The target is Gamma-butyrobetaine hydroxylase-like N-terminal domain-containing protein.

Target sequence, which may cover just one domain: MTTKHRPTEIHLHQKSRVLELVYDNGVRHKLPCEFLRVYSPSAEVTGHGPGQEVLQLGKEDVNINAIEPVGNYAVKLVFSDGHDTGIFDWNYLYRMGEDQDALWQKYLKRLADAGHQRKVN

Starting nanobody, numbered sequentially along the chain: ELQLVESGGGLVQAGGSLTVSCAASGDLTGIIKMGWSRQAPGKERELVAEILNGVQKIYADTVKGRFTISRDNAKNTLYLQMNSLKPEDTAMYYCAATPYKRGRRKTHWGQGTQVTVSG

Here is the predicted structure of the unmutated complex.
């Protein structure tokens, strides 16, 4: 596993619930905590393989309480709802930022197909 | 055996600057996270800034653009440069360091240094 993009700065915006990452290539991503939470690379979310993903509901208000390093290639994000089992490698975080709009629309479609309406306001 | 000693706190006028320092000594092997947290009277302790693996600098939104964290590896000293200080920055500032341990991690804290911003 070769890390292609490493962040140099991370800004945790707790009022707006956004994790901001600034990478060594100058790219800047602002990732909502909800987005990170519903796409956490934990077995709780990904299930036991492709097609077994578990739809995450009710995560509109989650925040990040702590960021814990895992080697030099990843972080564990400790969410305010108690979820802390996802290990976010830097490449995954970078792809989440690059593909944010598409991944978010995919999540919204999954919610609609399940009949769930997100809390807004 | 890891020991952290903060210094540099004091009274400063709003809009002013101050640097706090944290000297680390003892067993320094395997430290994966070092940083600053603060606690104001009547509030919970909050993260201010930290460095992961000596590389990634993390800042709380409340200090972004005003505070800079840095580390002098030769002196094993962590710094927090605080500019454009506000009364809201008044707090006890604590240095913290987390060594790597498989399965179990223990964060080590210093005694704290008081920063008071008046006016």
């Amino acid at each position: 596993m070769t890390t292609k993009h490493r962040p140099t700065e991370i800004h945790l915006h707790q009022k707006s619930r956004v994790l901001e990452l600034v990478y060594d290539n100058g790219v800047r991503h602002k990732l909502p905590c909800e987005f990170l939470r519903v796409y956490s690379p934990s077995a709780e979310v990904t299930g036991h393989g492709p097609g077994q993903e578990v739809l995450q509901l009710g995560k509109e208000d989650v925040n990040i309480n702590a960021i814990e390093p895992v080697g030099n290639y990843a972080v564990k994000l400790v969410f305010s709802d108690g979820h802390d089992t996802g290990i976010f490698d830097w490449n995954y975080l970078y792809r989440m930022g690059e593909d944010q709009d598409a991944l978010w629309q995919k999540y919204l479609k999954r919610l609609a197909d399940a009949g769930h309406q997100r809390k807004v306001n | 055996e890891l020991q952290l000693v903060e210094s540099g706190g004091g009274l400063v006028q709003a809009g002013g600057s101050l640097t706090v320092s944290c000297a680390a000594s003892g067993d320094l092997t395997g430290i994966i996270k070092m940083g600053w947290s603060r606690q104001a009277p009547g509030k919970e302790r909050e993260l201010v800034a930290e460095i992961l693996n000596g590389v990634q600098k993390i800042y709380a939104d409340t200090v972004k653009g005003r505070f800079t964290i840095s580390r002098d590896n030769a002196k094993n000293t962590l710094y927090l440069q605080m500019n454009s200080l506000k009364p809201e920055d008044t707090a006890m500032y604590y240095c913290a360091a987390t060594p790597y341990k498989r399965g179990r991690r223990k964060t080590h804290w210093g005694q704290g240094t008081q920063v008071t911003v008046s006016g």

All structures here are computed rather than measured, so read every effect on binding as a prediction.

## Mutant 1: R105V

With R105V in CDR3, the nanobody is predicted to bind much more weakly than the starting design, our reference. R105 forms a salt bridge with target E68 and a hydrogen bond to the backbone of target P69. A valine side chain can make neither, which may be why the mutant cannot be placed reliably on the target.

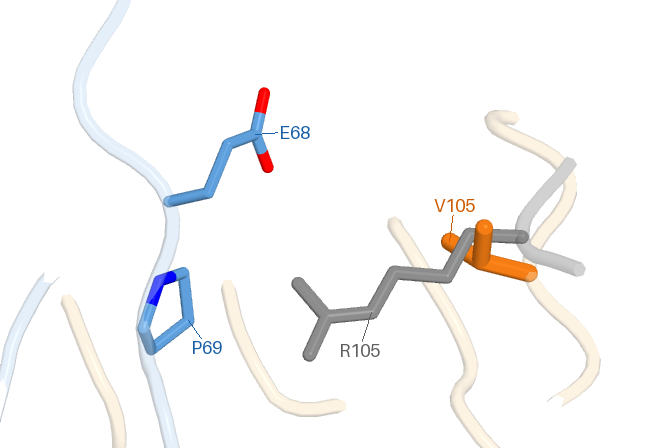
R105V overlaid on the reference pose, with the old side chain gray, the new one orange and target E68 and P69 blue. The close-ups each come from a single predicted structure, whose polar contacts are dashed; the text counts only contacts that most of the models share.

## Mutant 2: Q56L

The CDR2 substitution Q56L sends computed binding sharply up. Q56 lies against target P7, I10 and W90 and hydrogen-bonds to the P7 backbone. Leucine gives up that bond but keeps all three neighbors and adds target T8 and E9. Binder R105 also loses its hydrogen bond to target P69.

A hydrocarbon side chain probably suits this patch of proline, isoleucine and tryptophan better than a polar amide, which is costly to take out of water. This mutant becomes the reference.

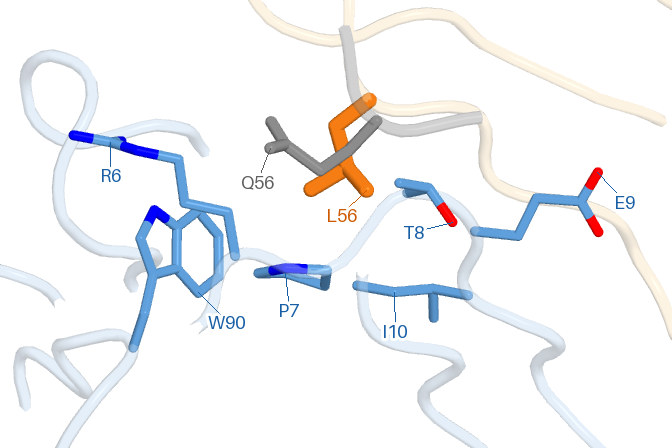
Q56L with target R6, P7, T8, E9, I10 and W90.

## Mutant 3: K33H and K57H

Combining K33H in CDR1 with K57H in CDR2 gives a far poorer predicted binder. In the reference, K33 forms a salt bridge with target E68, while K57 makes backbone hydrogen bonds with target T8 and I10. The mutant has no dependable modeled arrangement. Histidine is shorter than lysine and mostly neutral, so lost charge is a plausible cause, but neither substitution can be singled out.

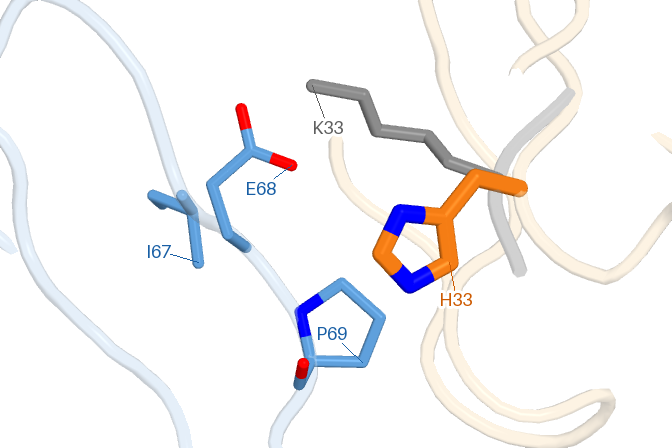
K33H overlaid on the reference pose, near target I67, E68 and P69.

## Mutant 4: L56H

L56H in CDR2 is predicted to be severely damaging. Leucine covers target P7 through I10 and W90, whereas the histidine mutant's placement is uncertain. A rigid, polar ring is presumably a poor match for this largely nonpolar patch.

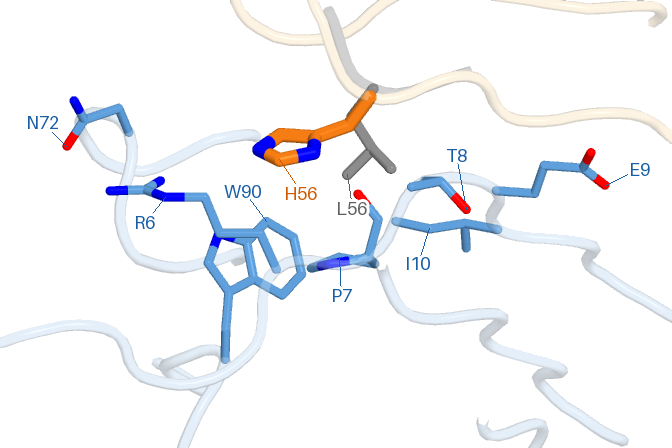
L56H with target R6 through I10, N72 and W90.

## Mutant 5: I58M

Computed binding goes down steeply with I58M in CDR2. I58 rests against target I10 and I67, and no trustworthy complex emerges with methionine. Both side chains are hydrophobic, so shape may be the issue: isoleucine branches next to the backbone, while methionine is long and flexible.

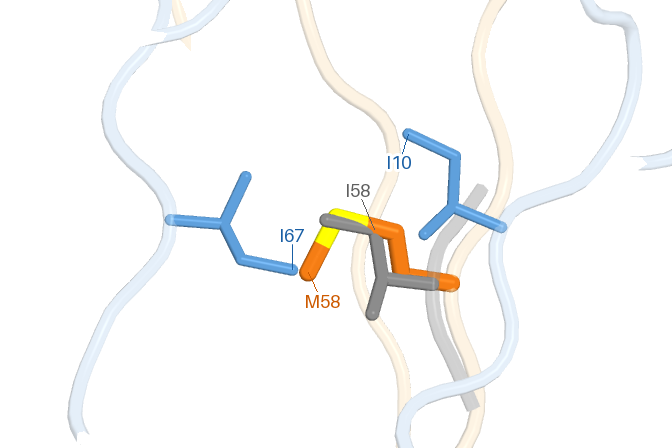
I58M beside target I10 and I67.

## Mutant 6: K57I and I58S

The mutant carrying K57I and I58S, adjacent in CDR2, is predicted to bind far more weakly. In the reference, K57 pairs with the target backbone at T8 and I10, and I58 touches target I10 and I67. The new complex is too uncertain to read contacts from. Serine removes nonpolar surface and isoleucine removes a charge, and either change or both could be responsible.

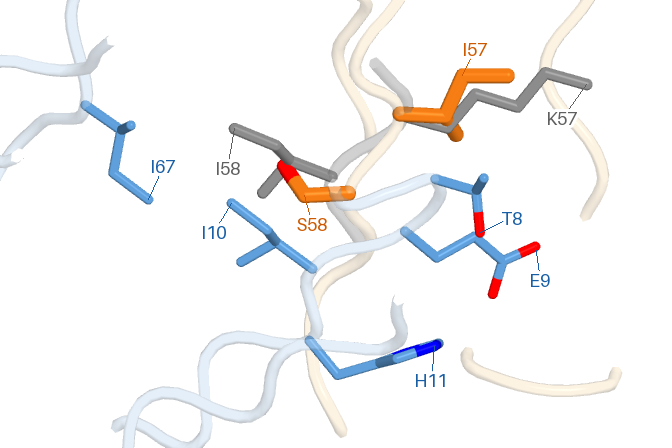
K57I and I58S overlaid on the reference pose, with target T8 through H11 and I67.

## Mutant 7: K57S

On its own, K57S in CDR2 makes a much poorer predicted binder. Serine keeps both backbone hydrogen bonds to target T8 and I10, and binder R105 even regains its bond to the target P69 backbone. These contacts do not explain the drop. A residue that appears to interact through its backbone is therefore not necessarily free to vary.

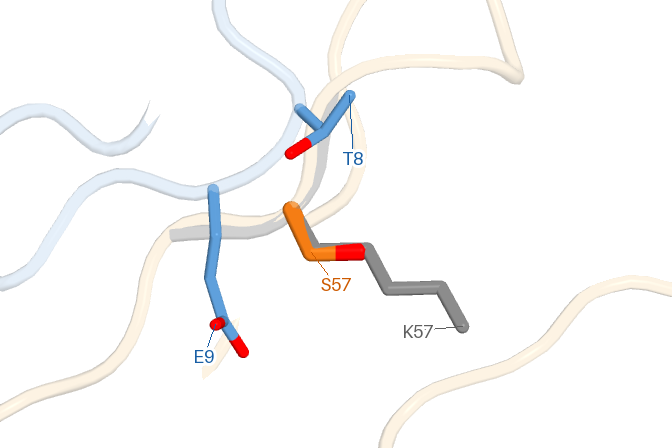
K57S beside target T8 and E9.

## Mutant 8: I32Y

I32Y in CDR1 is predicted to be damaging. Like isoleucine, tyrosine sits against target P69, and it adds a hydrogen bond to target E68. However, binder R105 loses its salt bridge to that same glutamate. The new bond may come at the cost of a more valuable one, so it pays to check what a substitution does to its neighbors.

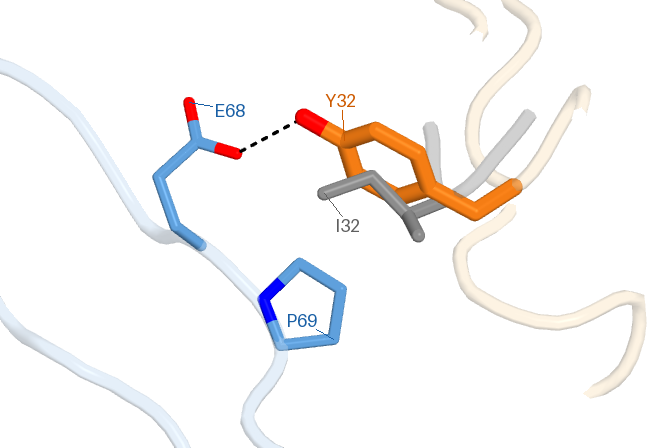
I32Y with target E68 and P69.

## Mutant 9: K33R and I58V

Together, K33R in CDR1 and I58V in CDR2 are predicted to be tolerated, with binding about unchanged. Arginine preserves the salt bridge to target E68 and adds a hydrogen bond to the backbone of target I67. Valine still touches target I10 but no longer reaches I67. Binder R105 also ceases to lie near the like-charged target K76.

Gains and losses may cancel, or each may be small. The reference still carries only Q56L.

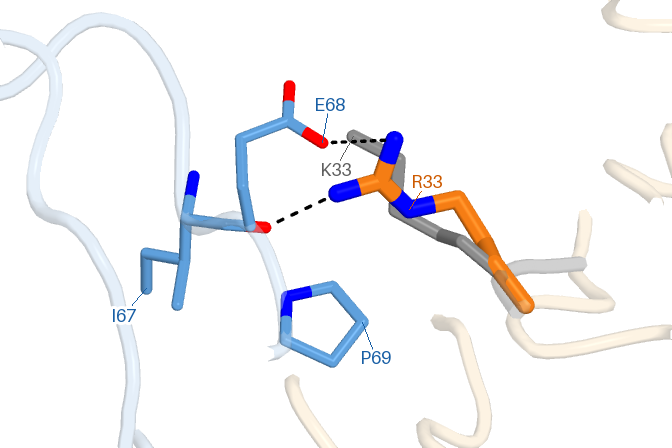
K33R with target I67, E68 and P69.

## Mutant 10: L56M and Y59E

When L56M and Y59E are both made in CDR2, computed binding goes far down. L56 spans target P7 through I10 and W90. Y59 lies against target E9 and H11 while its backbone pairs with target I10 and L12. The mutant's binding geometry is unresolved. Glutamate would replace an aromatic ring with a negative charge near target E9, and methionine may fit less snugly than leucine, but the two effects cannot be separated.

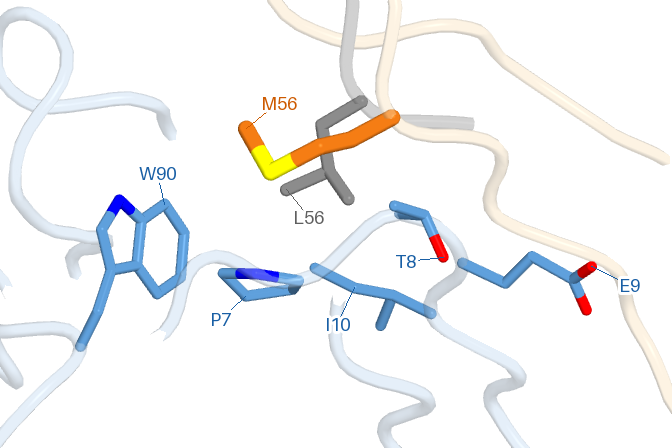
L56M with target P7 through I10 and W90.

## Mutant 11: I58L

With I58L in CDR2, the nanobody is predicted to bind much more weakly. Leucine touches target I10 and I67 just as isoleucine does, yet binder K33 loses its salt bridge to target E68. Moving the branch one carbon outward may disturb the surrounding fit. As with I58M, being hydrophobic does not seem to be enough here.

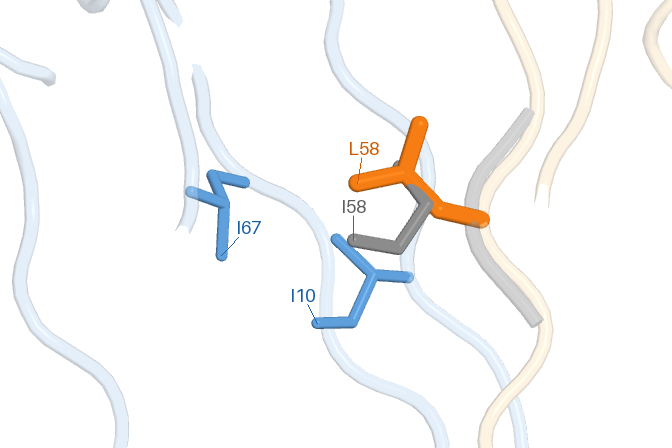
I58L beside target I10 and I67.

## Mutant 12: I32V

The CDR1 substitution I32V is predicted to be advantageous. Valine, one carbon smaller, keeps the contact with target P69, and binder R105 recovers its hydrogen bond to that residue's backbone. The smaller side chain may let its neighbors settle better, although the same bond returns with K57S and so is no guarantee of a gain. The reference now carries Q56L and I32V.

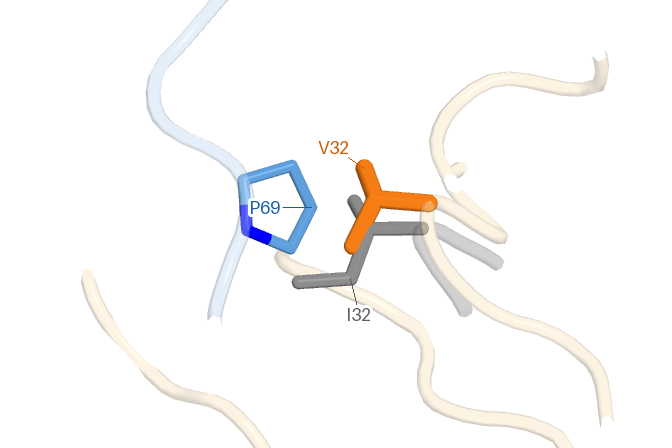
I32V beside target P69.

## Mutant 13: L56A

A far poorer predicted binder results from L56A in CDR2. Alanine's single methyl group is unlikely to cover target P7 through I10 and W90 as leucine does, and no convincing complex is obtained. Taken with L56H, this suggests that the position needs enough bulk as well as nonpolar character.

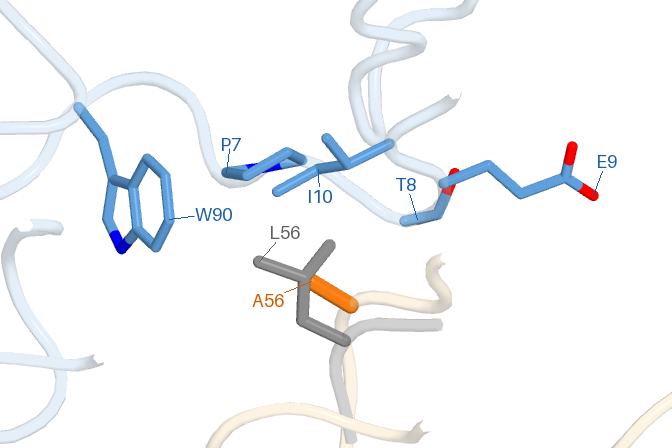
L56A with target P7 through I10 and W90.

## Mutant 14: V32K and L56F

Pairing V32K in CDR1 with L56F in CDR2 is predicted to be highly damaging. Where this mutant sits on the target is unclear. Lysine brings a long, charged side chain to the spot where valine meets target P69, and phenylalanine may be too large for leucine's place by target P7, I10 and W90. Either could account for the loss.

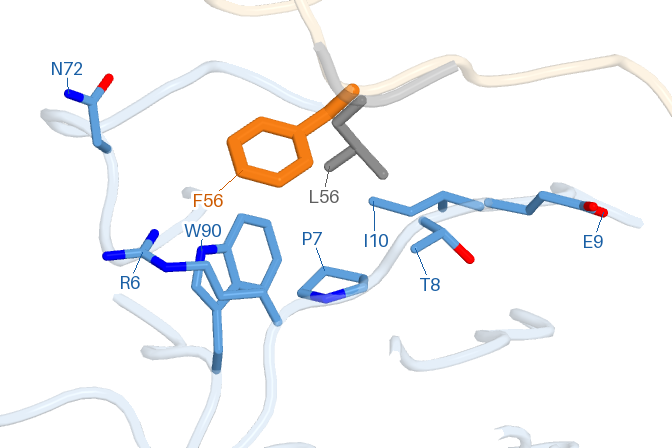
L56F with target R6 through I10, N72 and W90.

## Mutant 15: V55G and I58V

With V55G and I58V in CDR2, the nanobody is predicted to bind more tightly. Position 55 only grazes target T8, whether it holds valine or glycine. V58 keeps isoleucine's contacts with target I10 and I67 and adds target L12, while binder N53 loses a hydrogen bond to the backbone of target G71.

Glycine may give the loop the freedom to seat valine more closely. Neither substitution is tested alone, however, and I58V brings no net gain alongside K33R, so the credit belongs to the pair. Both join Q56L and I32V in the reference.

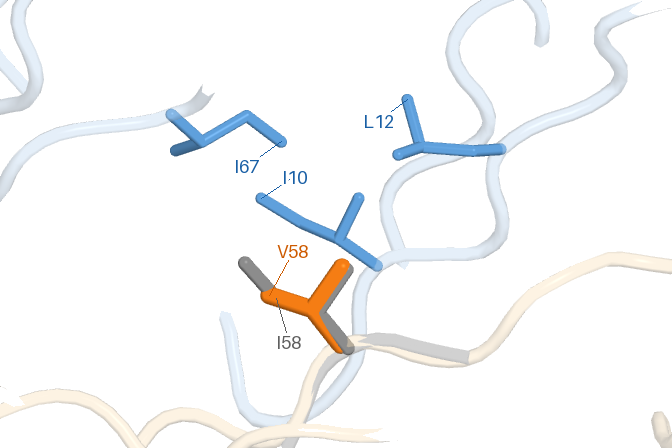
I58V with target I10, L12 and I67.

## Mutant 16: L28V

L28V in CDR1 leaves computed binding essentially level. Neither leucine nor valine makes a lasting contact with the target, which fits the neutral result. The substitution is not carried forward.

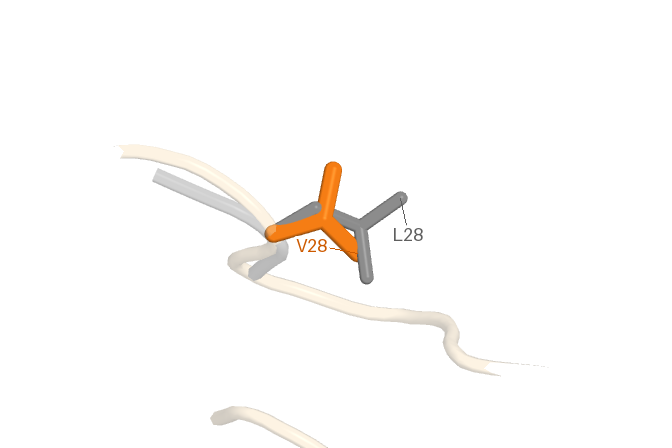
L28V, with no target residue close enough to be drawn.

## The resulting design

The best design is mutant 15, which carries I32V, V55G, Q56L and I58V. It is predicted to bind far more tightly than the starting nanobody, and its interface is modeled with confidence.

Final sequence: ELQLVESGGGLVQAGGSLTVSCAASGDLTGIVKMGWSRQAPGKERELVAEILNGGLKVYADTVKGRFTISRDNAKNTLYLQMNSLKPEDTAMYYCAATPYKRGRRKTHWGQGTQVTVSG

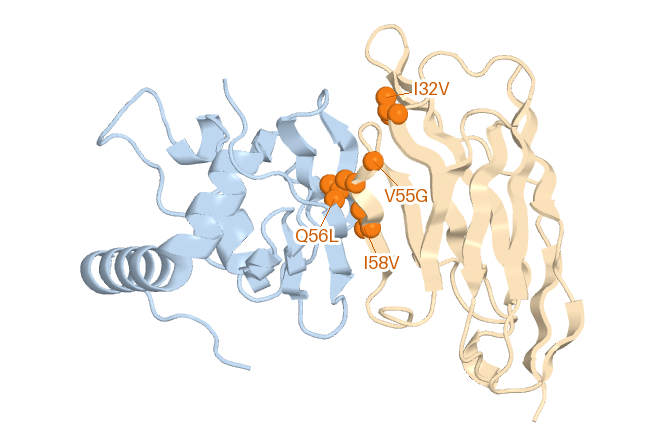
The whole final complex, with the target pale blue, the binder pale orange and side chains that differ from the start as orange spheres.

## What this target wants from a binder

The predictions favor a binder that pairs its backbone with the target strand from T8 to L12, here through K57, Y59 and framework D61. They favor keeping lysine at 57, although the contacts do not show why. Binder Y59 and framework K64 also rest against target H11, and K64 forms a salt bridge with target E20, but neither is tested in isolation.

Around that strand, the preference is for nonpolar side chains of a particular size and shape. Leucine does best at binder position 56, against target P7, I10 and W90. Position 58 favors isoleucine or valine, both branched next to the backbone, against target I10 and I67, and the best combination tried is V58 with G55. At position 32, a compact valine suits target P69. The predictions also favor long, positive side chains at binder positions 33 and 105, within reach of target E68.

The modeled results argue against histidine or alanine at 56, leucine or methionine at 58, serine at 57, tyrosine at 32 and valine at 105. They also caution against giving up a salt bridge to target E68, even in exchange for a new hydrogen bond.